Our target is the fatty acid metabolism regulator protein from Clostridia.

Here is its sequence: MQYSILDSYKKDILENKTMTTKCKRILETSIDLFAKNGYSNTSTSEIAKIAGVAEGTIFKHFGTKENLLLSSIMPFIFEYIIPEMLLDIDVEEIKDIYPDFKSFIHDIIYKRFSFMSENYKVAHILLAEVLYREELRIQIVESLKSTVFDNFDIILNYFKSENMIKNISNELIIRTILTNICGYVMLKYIFNPNGNYDDDKELKYIEELIVNAFSL

And here is our starting minibinder: MSPREELERVEELALEAVRRGDSEALYRYLYELFMLGRRYGLEEYRKNVWEAQGFALSHGPEAYAEVVEEVRRRGPFSLRSAVEVAERYAR

Here is the predicted structure of the unmutated complex.
Amino acid sequence: MQYSILDSYKKDILENKTMTTKCKRILETSIDLFAKNGYSNTSTSEIAKIAGVAEGTIFKHFGTKENLLLSSIMPFIFEYIIPEMLLDIDVEEIKDIYPDFKSFIHDIIYKRFSFMSENYKVAHILLAEVLYREELRIQIVESLKSTVFDNFDIILNYFKSENMIKNISNELIIRTILTNICGYVMLKYIFNPNGNYDDDKELKYIEELIVNAFSL
Amino acid sequence: MSPREELERVEELALEAVRRGDSEALYRYLYELFMLGRRYGLEEYRKNVWEAQGFALSHGPEAYAEVVEEVRRRGPFSLRSAVEVAERYAR
């Protein structure tokens, strides 16, 4: 049986040696309820009931519902979500893996969509909370720069050096890729979740738009 | 900045957060140390940070401050020593 990324995180919680059983139950219950119902629709009383603890116990250890969200979701974001976005490709390997810009764009679009599709409920919480929490936004941006954006720069500069793509700023190219993928994810899972979607058709369209816009 | 220098800088920021009782900063810096341990391939260090995080969440930042003070009385601070103290405290 293949485990989800969320299940892997729950296993790491269970294996922590210094965390009490009670704290583990609170964290796991919080993750499940926040992912299912969202932050605003989940009360600490509800978490306490399902975790089998007094509500006062939650406040004793976490202080606030807000801190409980951050303690339950932040390690998951930074240990599991951000590392899956990592473009860890040696410059010397790029040409062997991606013979052209289209092959790179295809791989990025399908892998990122697949990841977001499998994890959209947790990504949903993240999207909602980054709009209102400056400290969270700062930490996420700093983490993404070193794991994703710097590596994108390396890959795009390679394609420029090979005269495969236009000499347009890397930031614009990266932003165009991100907004098109996120735009479809938001349409499918947030704005019109009851619609019928042909993911392969939609992803092919996004791929063609990006490749046509930036290829030489 | 070398990996050692970057870890030491963030470790000091975490210790300063403990001294001023800033639990939110403490949790943030412990997570940053976890990610640095992952980035630099320091598996044992990353596991020690994960245990320190678990202790702080379970017993509160004041209990973690007591662990830090006990480690300092014994010698230079290290996360390995903090985890060893925390494991005894948690029993």

Every structure and binding outcome we discuss is computed rather than measured.

## Design 1: Positions 27 and 28

We begin in the binder's second helix, with Y to N at position 27 and R to Q at position 28. Y27 grazes target H61, while R28 makes a salt bridge with target E135 and rests against Q139.

The short version: likely no change in binding, so the start remains our reference, the best design so far. Q28 has no lasting contact, suggesting that the salt bridge matters little here.

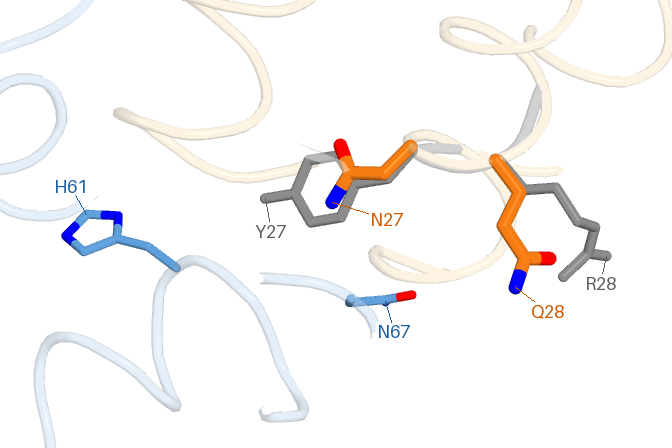
The swaps Y to N at position 27 and R to Q at position 28, with old side chains gray, new ones orange, and target H61 and N67 blue. In every panel, a dashed line is a polar contact in that particular model; a bond that most other predictions lack is treated as absent in the text.

## Design 2: Position 58

In helix 3, take S to N at position 58. The serine sits against target M19, T20 and C23, with hydrogen bonds to T20 and H61.

Predicted binding is greatly weakened, and the binder cannot be reliably placed. Asparagine may be too large for this spot.

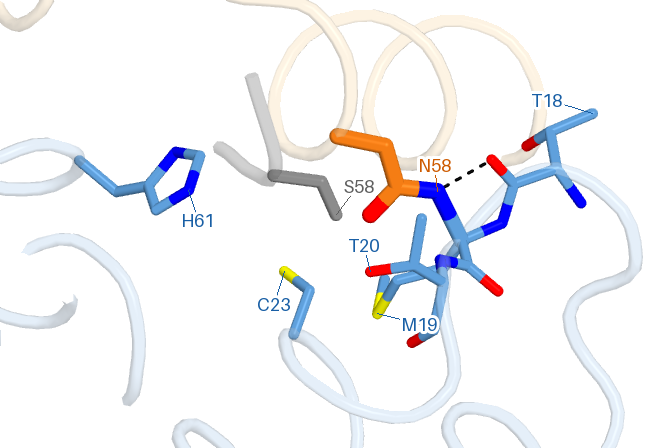
S to N at position 58, beside target M19, T20, C23 and H61.

## Design 3: Positions 31 and 57

Now consider Y to L at position 31 and L to M at position 57. Y31 touches target P75, and L57 touches target F62.

Together, these swaps are predicted to make the design bind far better, and it becomes the reference. L31 meets target L70, M74 and P75, while M57 reaches target C23, L27 and F62 and hydrogen-bonds to H61 through its backbone. These nonpolar side chains probably fit the hydrophobic surface more closely, though we cannot divide the credit.

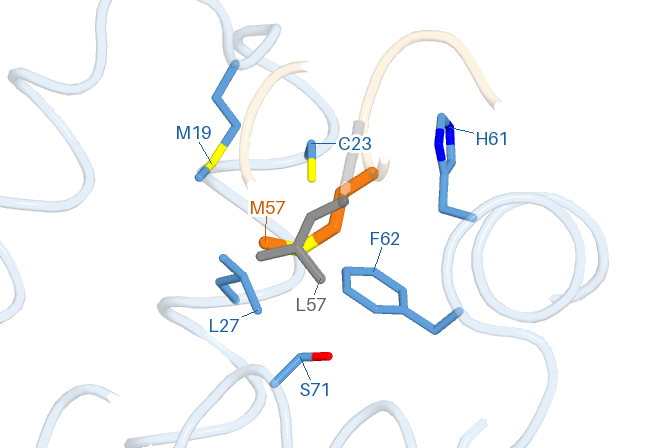
L to M at position 57, among target C23, L27, H61 and F62.

## Design 4: Positions 38 and 50

Next come R to L at position 38 and W to E at position 50. R38 lies against target F78 and P83, hydrogen-bonding to F78's backbone. W50 spreads across target Y9, D12, I13, N16, M19 and P75.

This variant is expected to bind far less tightly than the reference. No dependable complex emerges. One plausible cost is replacing a broad ring with a negative charge near target D12.

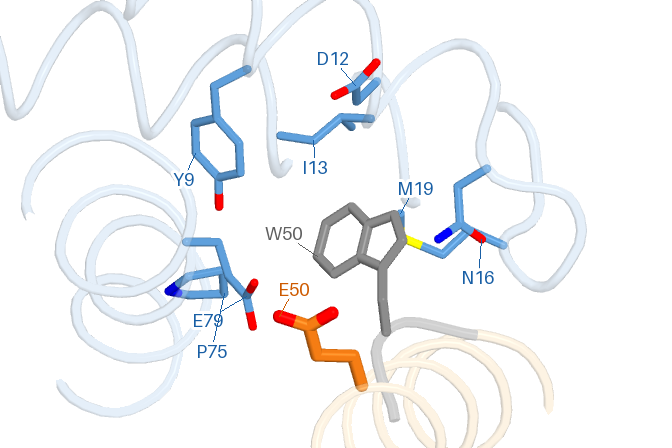
W to E at position 50, near target Y9, D12, I13 and P75.

## Design 5: Positions 38 and 50 again

Try R to Y at position 38 and W to L at position 50, replacing the same arginine beside target F78 and tryptophan beside target I13.

In the prediction, this seems to hurt badly. Y38 finds target F78, I82 and S143, but L50 keeps only P75, which binder L31 loses. The shrunken footprint at 50 is the likely problem.

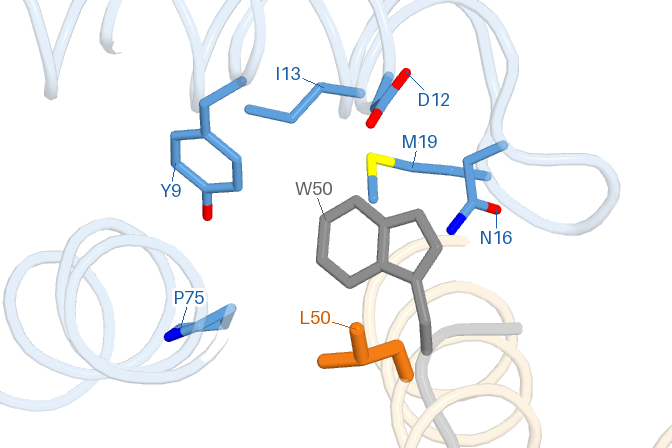
W to L at position 50, with target Y9, I13, N16 and P75.

## Design 6: Positions 86 and 87

Over in helix 5, we have A to Q at position 86 and E to D at position 87. A86 brushes target T18, and E87 forms a salt bridge with target K17.

In short, likely much worse binding. The bridge disappears, as do contacts from binder W50 to target Y9 and binder A90 to target T18. Aspartate may be too short to reach the lysine, although Q86 could contribute.

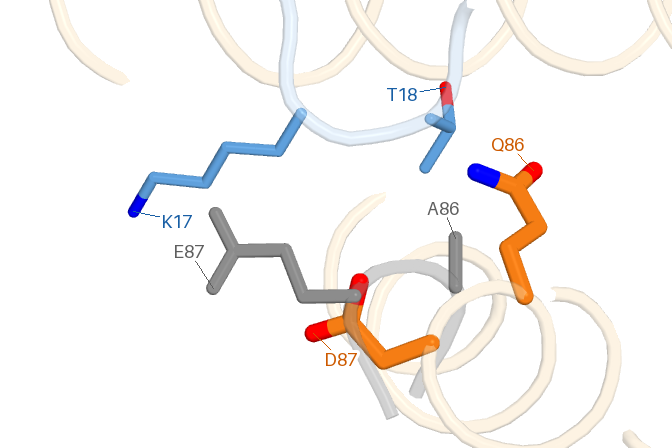
A to Q at position 86 and E to D at position 87, near target K17 and T18.

## Design 7: Positions 51 and 54

Here we pair E to Q at position 51 with G to I at position 54. E51 hydrogen-bonds to the target loop at K17 and T18, and G54 skims N16, T18 and M19 of the target.

The computed call is much weaker binding, with no trustworthy arrangement of the pair. Isoleucine may crowd the loop, and glutamine may suit its backbone less well than a carboxylate.

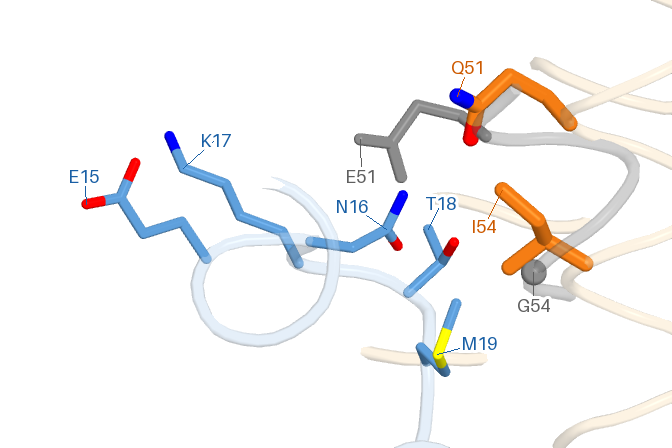
E to Q at position 51 and G to I at position 54, along target E15 through M19.

## Design 8: Positions 23 and 27

Back in helix 2, take S to I at position 23 and Y to L at position 27. S23 has no consistent partner. Y27 leans on target H61 and F62 and hydrogen-bonds to H61's backbone.

These swaps make the modelled design bind better, so we carry both into a new reference. Binder L27 keeps target F62, I23 lightly meets the surface around target G63, and binder E24 gains a backbone hydrogen bond to target N67. The helix may settle more favorably, even though W50 loses target M19.

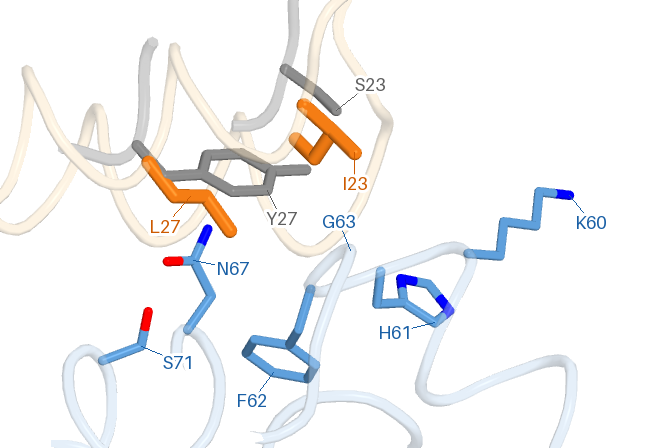
S to I at position 23 and Y to L at position 27, facing target H61, F62, G63 and N67.

## Design 9: Positions 39 and 55

Now we have R to S at position 39 and F to S at position 55. R39 only skirts target Q139, E142, S143 and S146. F55 rests on target T18 and hydrogen-bonds to it through the binder backbone.

We get a variant predicted to bind far less tightly. S55 keeps the hydrogen bond, but both it and binder A90 lose their packing against T18, perhaps loosening the hold on that loop.

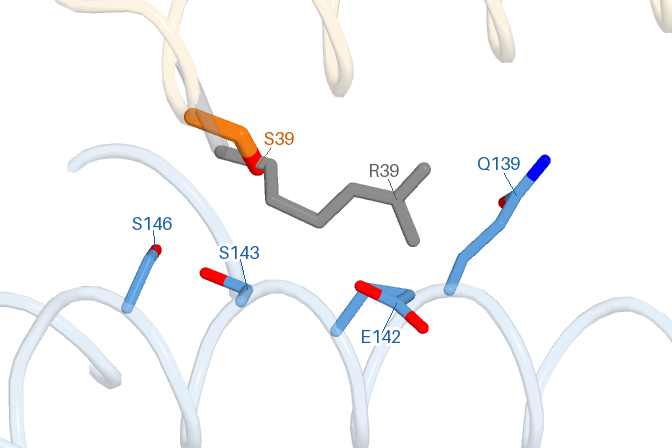
R to S at position 39, opposite target Q139, E142, S143 and S146.

## Design 10: Position 58

What about S to T at position 58? The serine nestles against target M19 and T20, hydrogen-bonding to T20's backbone.

That extra methyl group seems to hurt predicted binding severely. T58 retains the bond and adds a backbone hydrogen bond to target H61, but loses M19. A branched side chain probably fits poorly here.

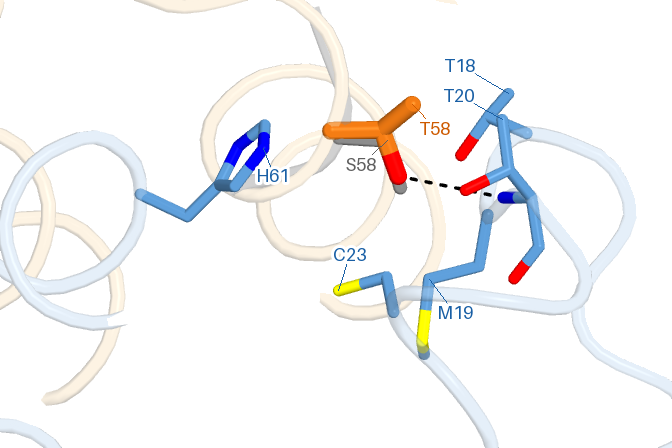
S to T at position 58, beside target M19, T20 and H61.

## Design 11: Positions 24 and 55

Consider E to Q at position 24 with F to A at position 55. E24 touches target T64 and bonds through its backbone to N67, while F55 sits on target T18.

The upshot is likely much worse binding. Q24 trades packing on T64 for N67, and A55 still meets T18. With both backbone bonds intact, the contacts don't explain so large a drop.

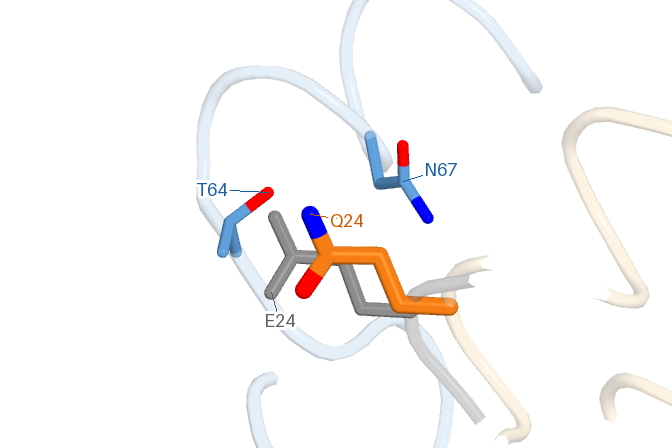
E to Q at position 24, with target T64 and N67.

## Design 12: Position 50

Next is W to H at position 50. The tryptophan currently covers target Y9, D12, I13, N16 and P75.

The prediction calls binding sharply weakened against the reference. H50 hydrogen-bonds to target N16 but gives up the broad packing. A smaller, more polar ring apparently cannot substitute.

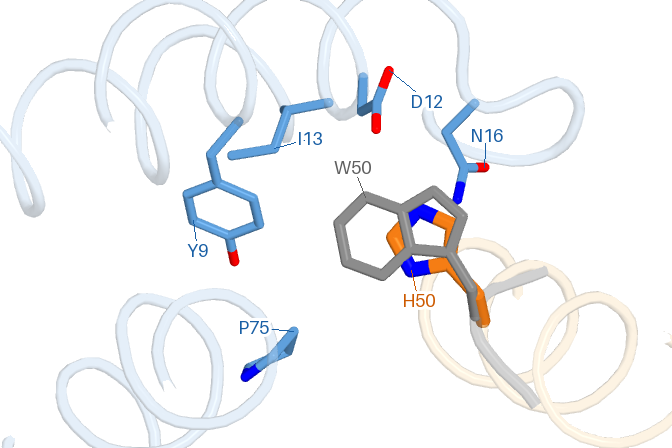
W to H at position 50, among target Y9, D12, I13, N16 and P75.

## Design 13: Positions 28 and 86

Take R to A at position 28 and A to L at position 86. In this reference, R28 salt-bridges target E66, hydrogen-bonds to N67 and touches L70. A86 just reaches target T18.

The pair is predicted to make binding far worse. A28 loses those partners, and L86 adds little. R28 may matter more with its present partners than it did at the start, but its effect isn't isolated.

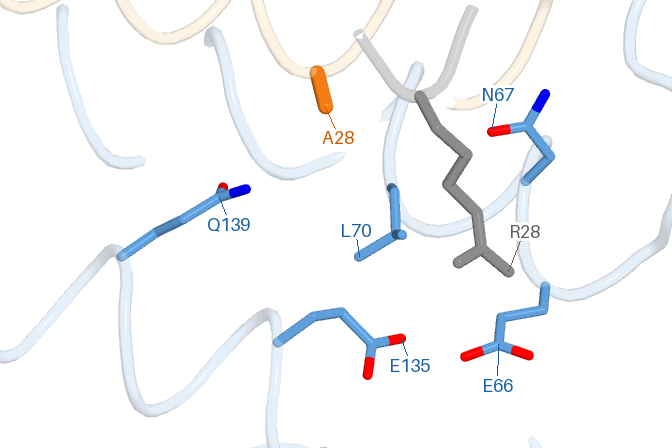
R to A at position 28, near target E66, N67, L70 and Q139.

## Design 14: Positions 39 and 55

Now try R to L at position 39 and F to D at position 55. R39 hovers around target S143, and F55 lies against target T18.

Expect this variant to bind much less tightly. L39 settles onto S143 and D55 retains T18, while binder M35 loses target M74 and binder A90 loses T18. Those indirect losses may contribute.

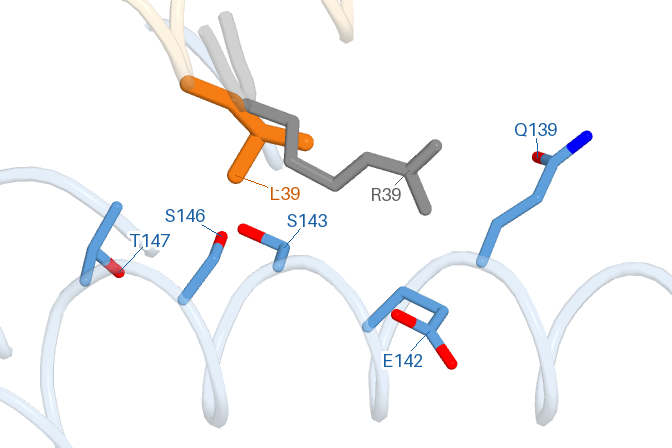
R to L at position 39, facing target E142, S143 and S146.

## Design 15: Position 38

Here is R to F at position 38. The arginine contacts target F78 and P83, with a hydrogen bond to F78's backbone.

This swap seems to help predicted binding, and it joins the reference. F38 fits against target F78, I82, P83 and S143, and binder F34 picks up target E79. Covering this largely hydrophobic patch with a ring probably outweighs the lost hydrogen bond.

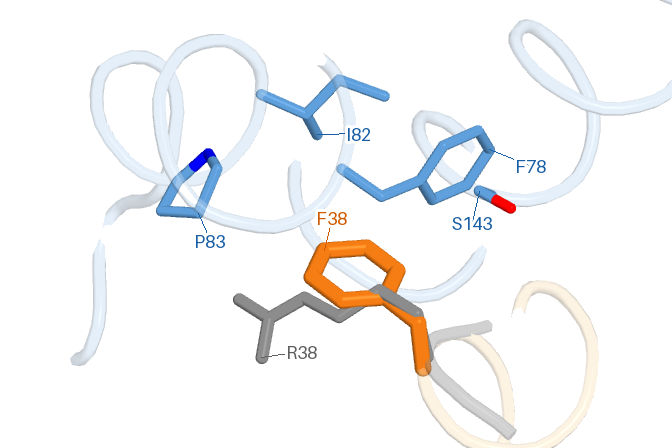
R to F at position 38, against target F78, I82, P83 and S143.

## Design 16: Positions 38 and 58

We follow with F to L at position 38 and S to V at position 58. F38 occupies that patch around target I82, while S58 touches target M19 and hydrogen-bonds to T20.

Briefly, likely far worse binding, and no convincing placement on the target. Valine is branched and lacks a hydroxyl, so position 58 is a reasonable suspect, though removing the ring at 38 may cost something too.

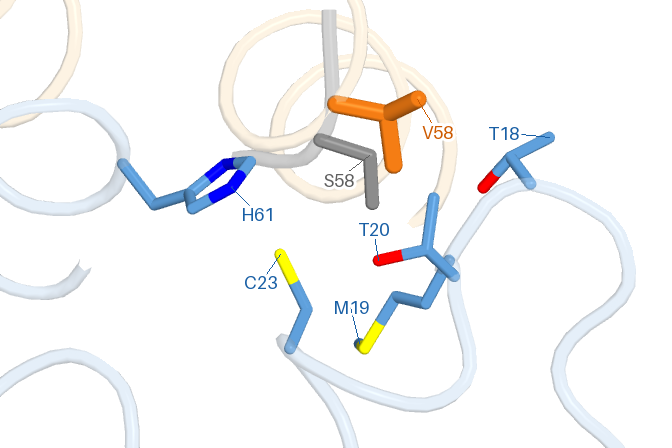
S to V at position 58, near target M19, T20 and C23.

## Design 17: Position 55

Now take F to S at position 55 alone, replacing the ring beside target T18.

Computed binding comes out greatly weakened. S55 preserves both the packing and the backbone hydrogen bond with T18, so local contacts offer little explanation. Binder W50 loses target D12, hinting that phenylalanine may support the surrounding structure.

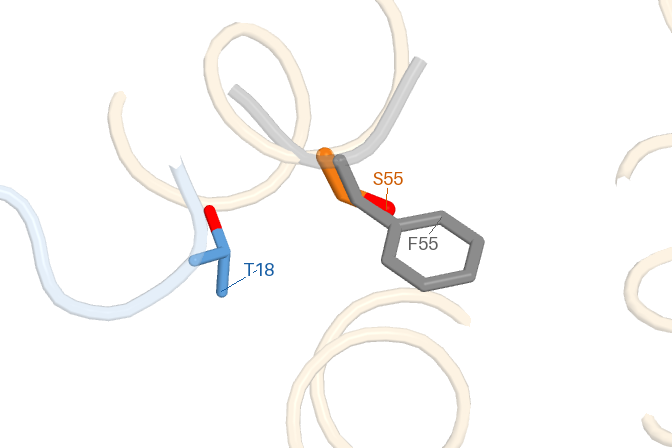
F to S at position 55, beside target T18.

## Design 18: Position 50

Consider W to L at position 50 by itself. The tryptophan spans target Y9, D12, I13, N16 and P75.

This swap is predicted to make the design bind far worse. L50 holds only P75, and binder F38 loses target P83. Being hydrophobic is apparently insufficient without tryptophan's breadth.

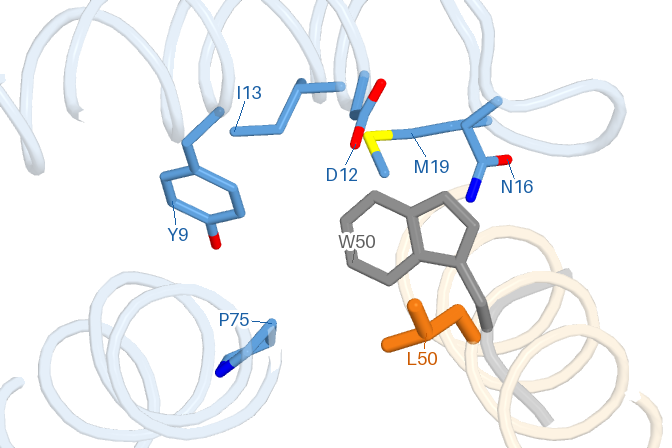
W to L at position 50, with target Y9, D12, I13, N16 and P75.

## What this target wants

Our best overall is design 15, predicted to bind far better than the start. It carries I23, L27, L31, F38 and M57.

Here is its sequence: MSPREELERVEELALEAVRRGDIEALLRYLLELFMLGFRYGLEEYRKNVWEAQGFAMSHGPEAYAEVVEEVRRRGPFSLRSAVEVAERYAR

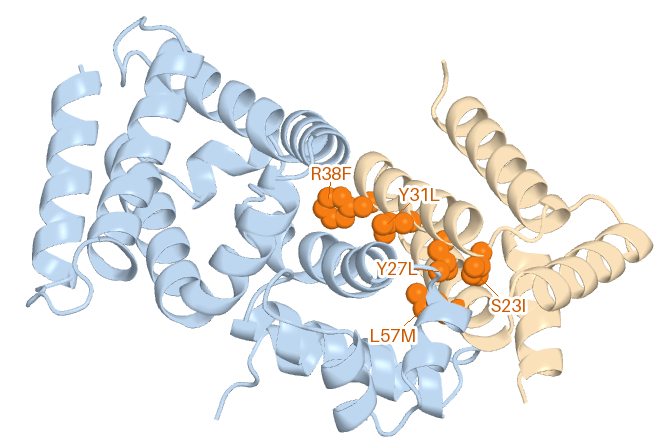
The whole final complex, with the target pale blue, the binder pale orange, and side chains that differ from the start as orange spheres.

Along binder helix 2, the predictions favor nonpolar side chains, including phenylalanine at 38 against target F78, I82 and P83. They also favor two pairs, each tested only together: I23 with L27 near target F62, and L31 with helix 3's M57, facing target L70, M74 and F62.

Elsewhere on helix 3, they favor keeping a broad tryptophan at 50, phenylalanine at 55, and a small, hydrogen-bonding serine at 58 beside target T20. Paired swaps suggest, less firmly, keeping binder E51, G54 and E87 along the target's K17 and T18 loop, and retaining binder R28.

What they discourage is shrinking the aromatic side chains at 50 and 55, or adding bulk at 58, even by a single methyl group.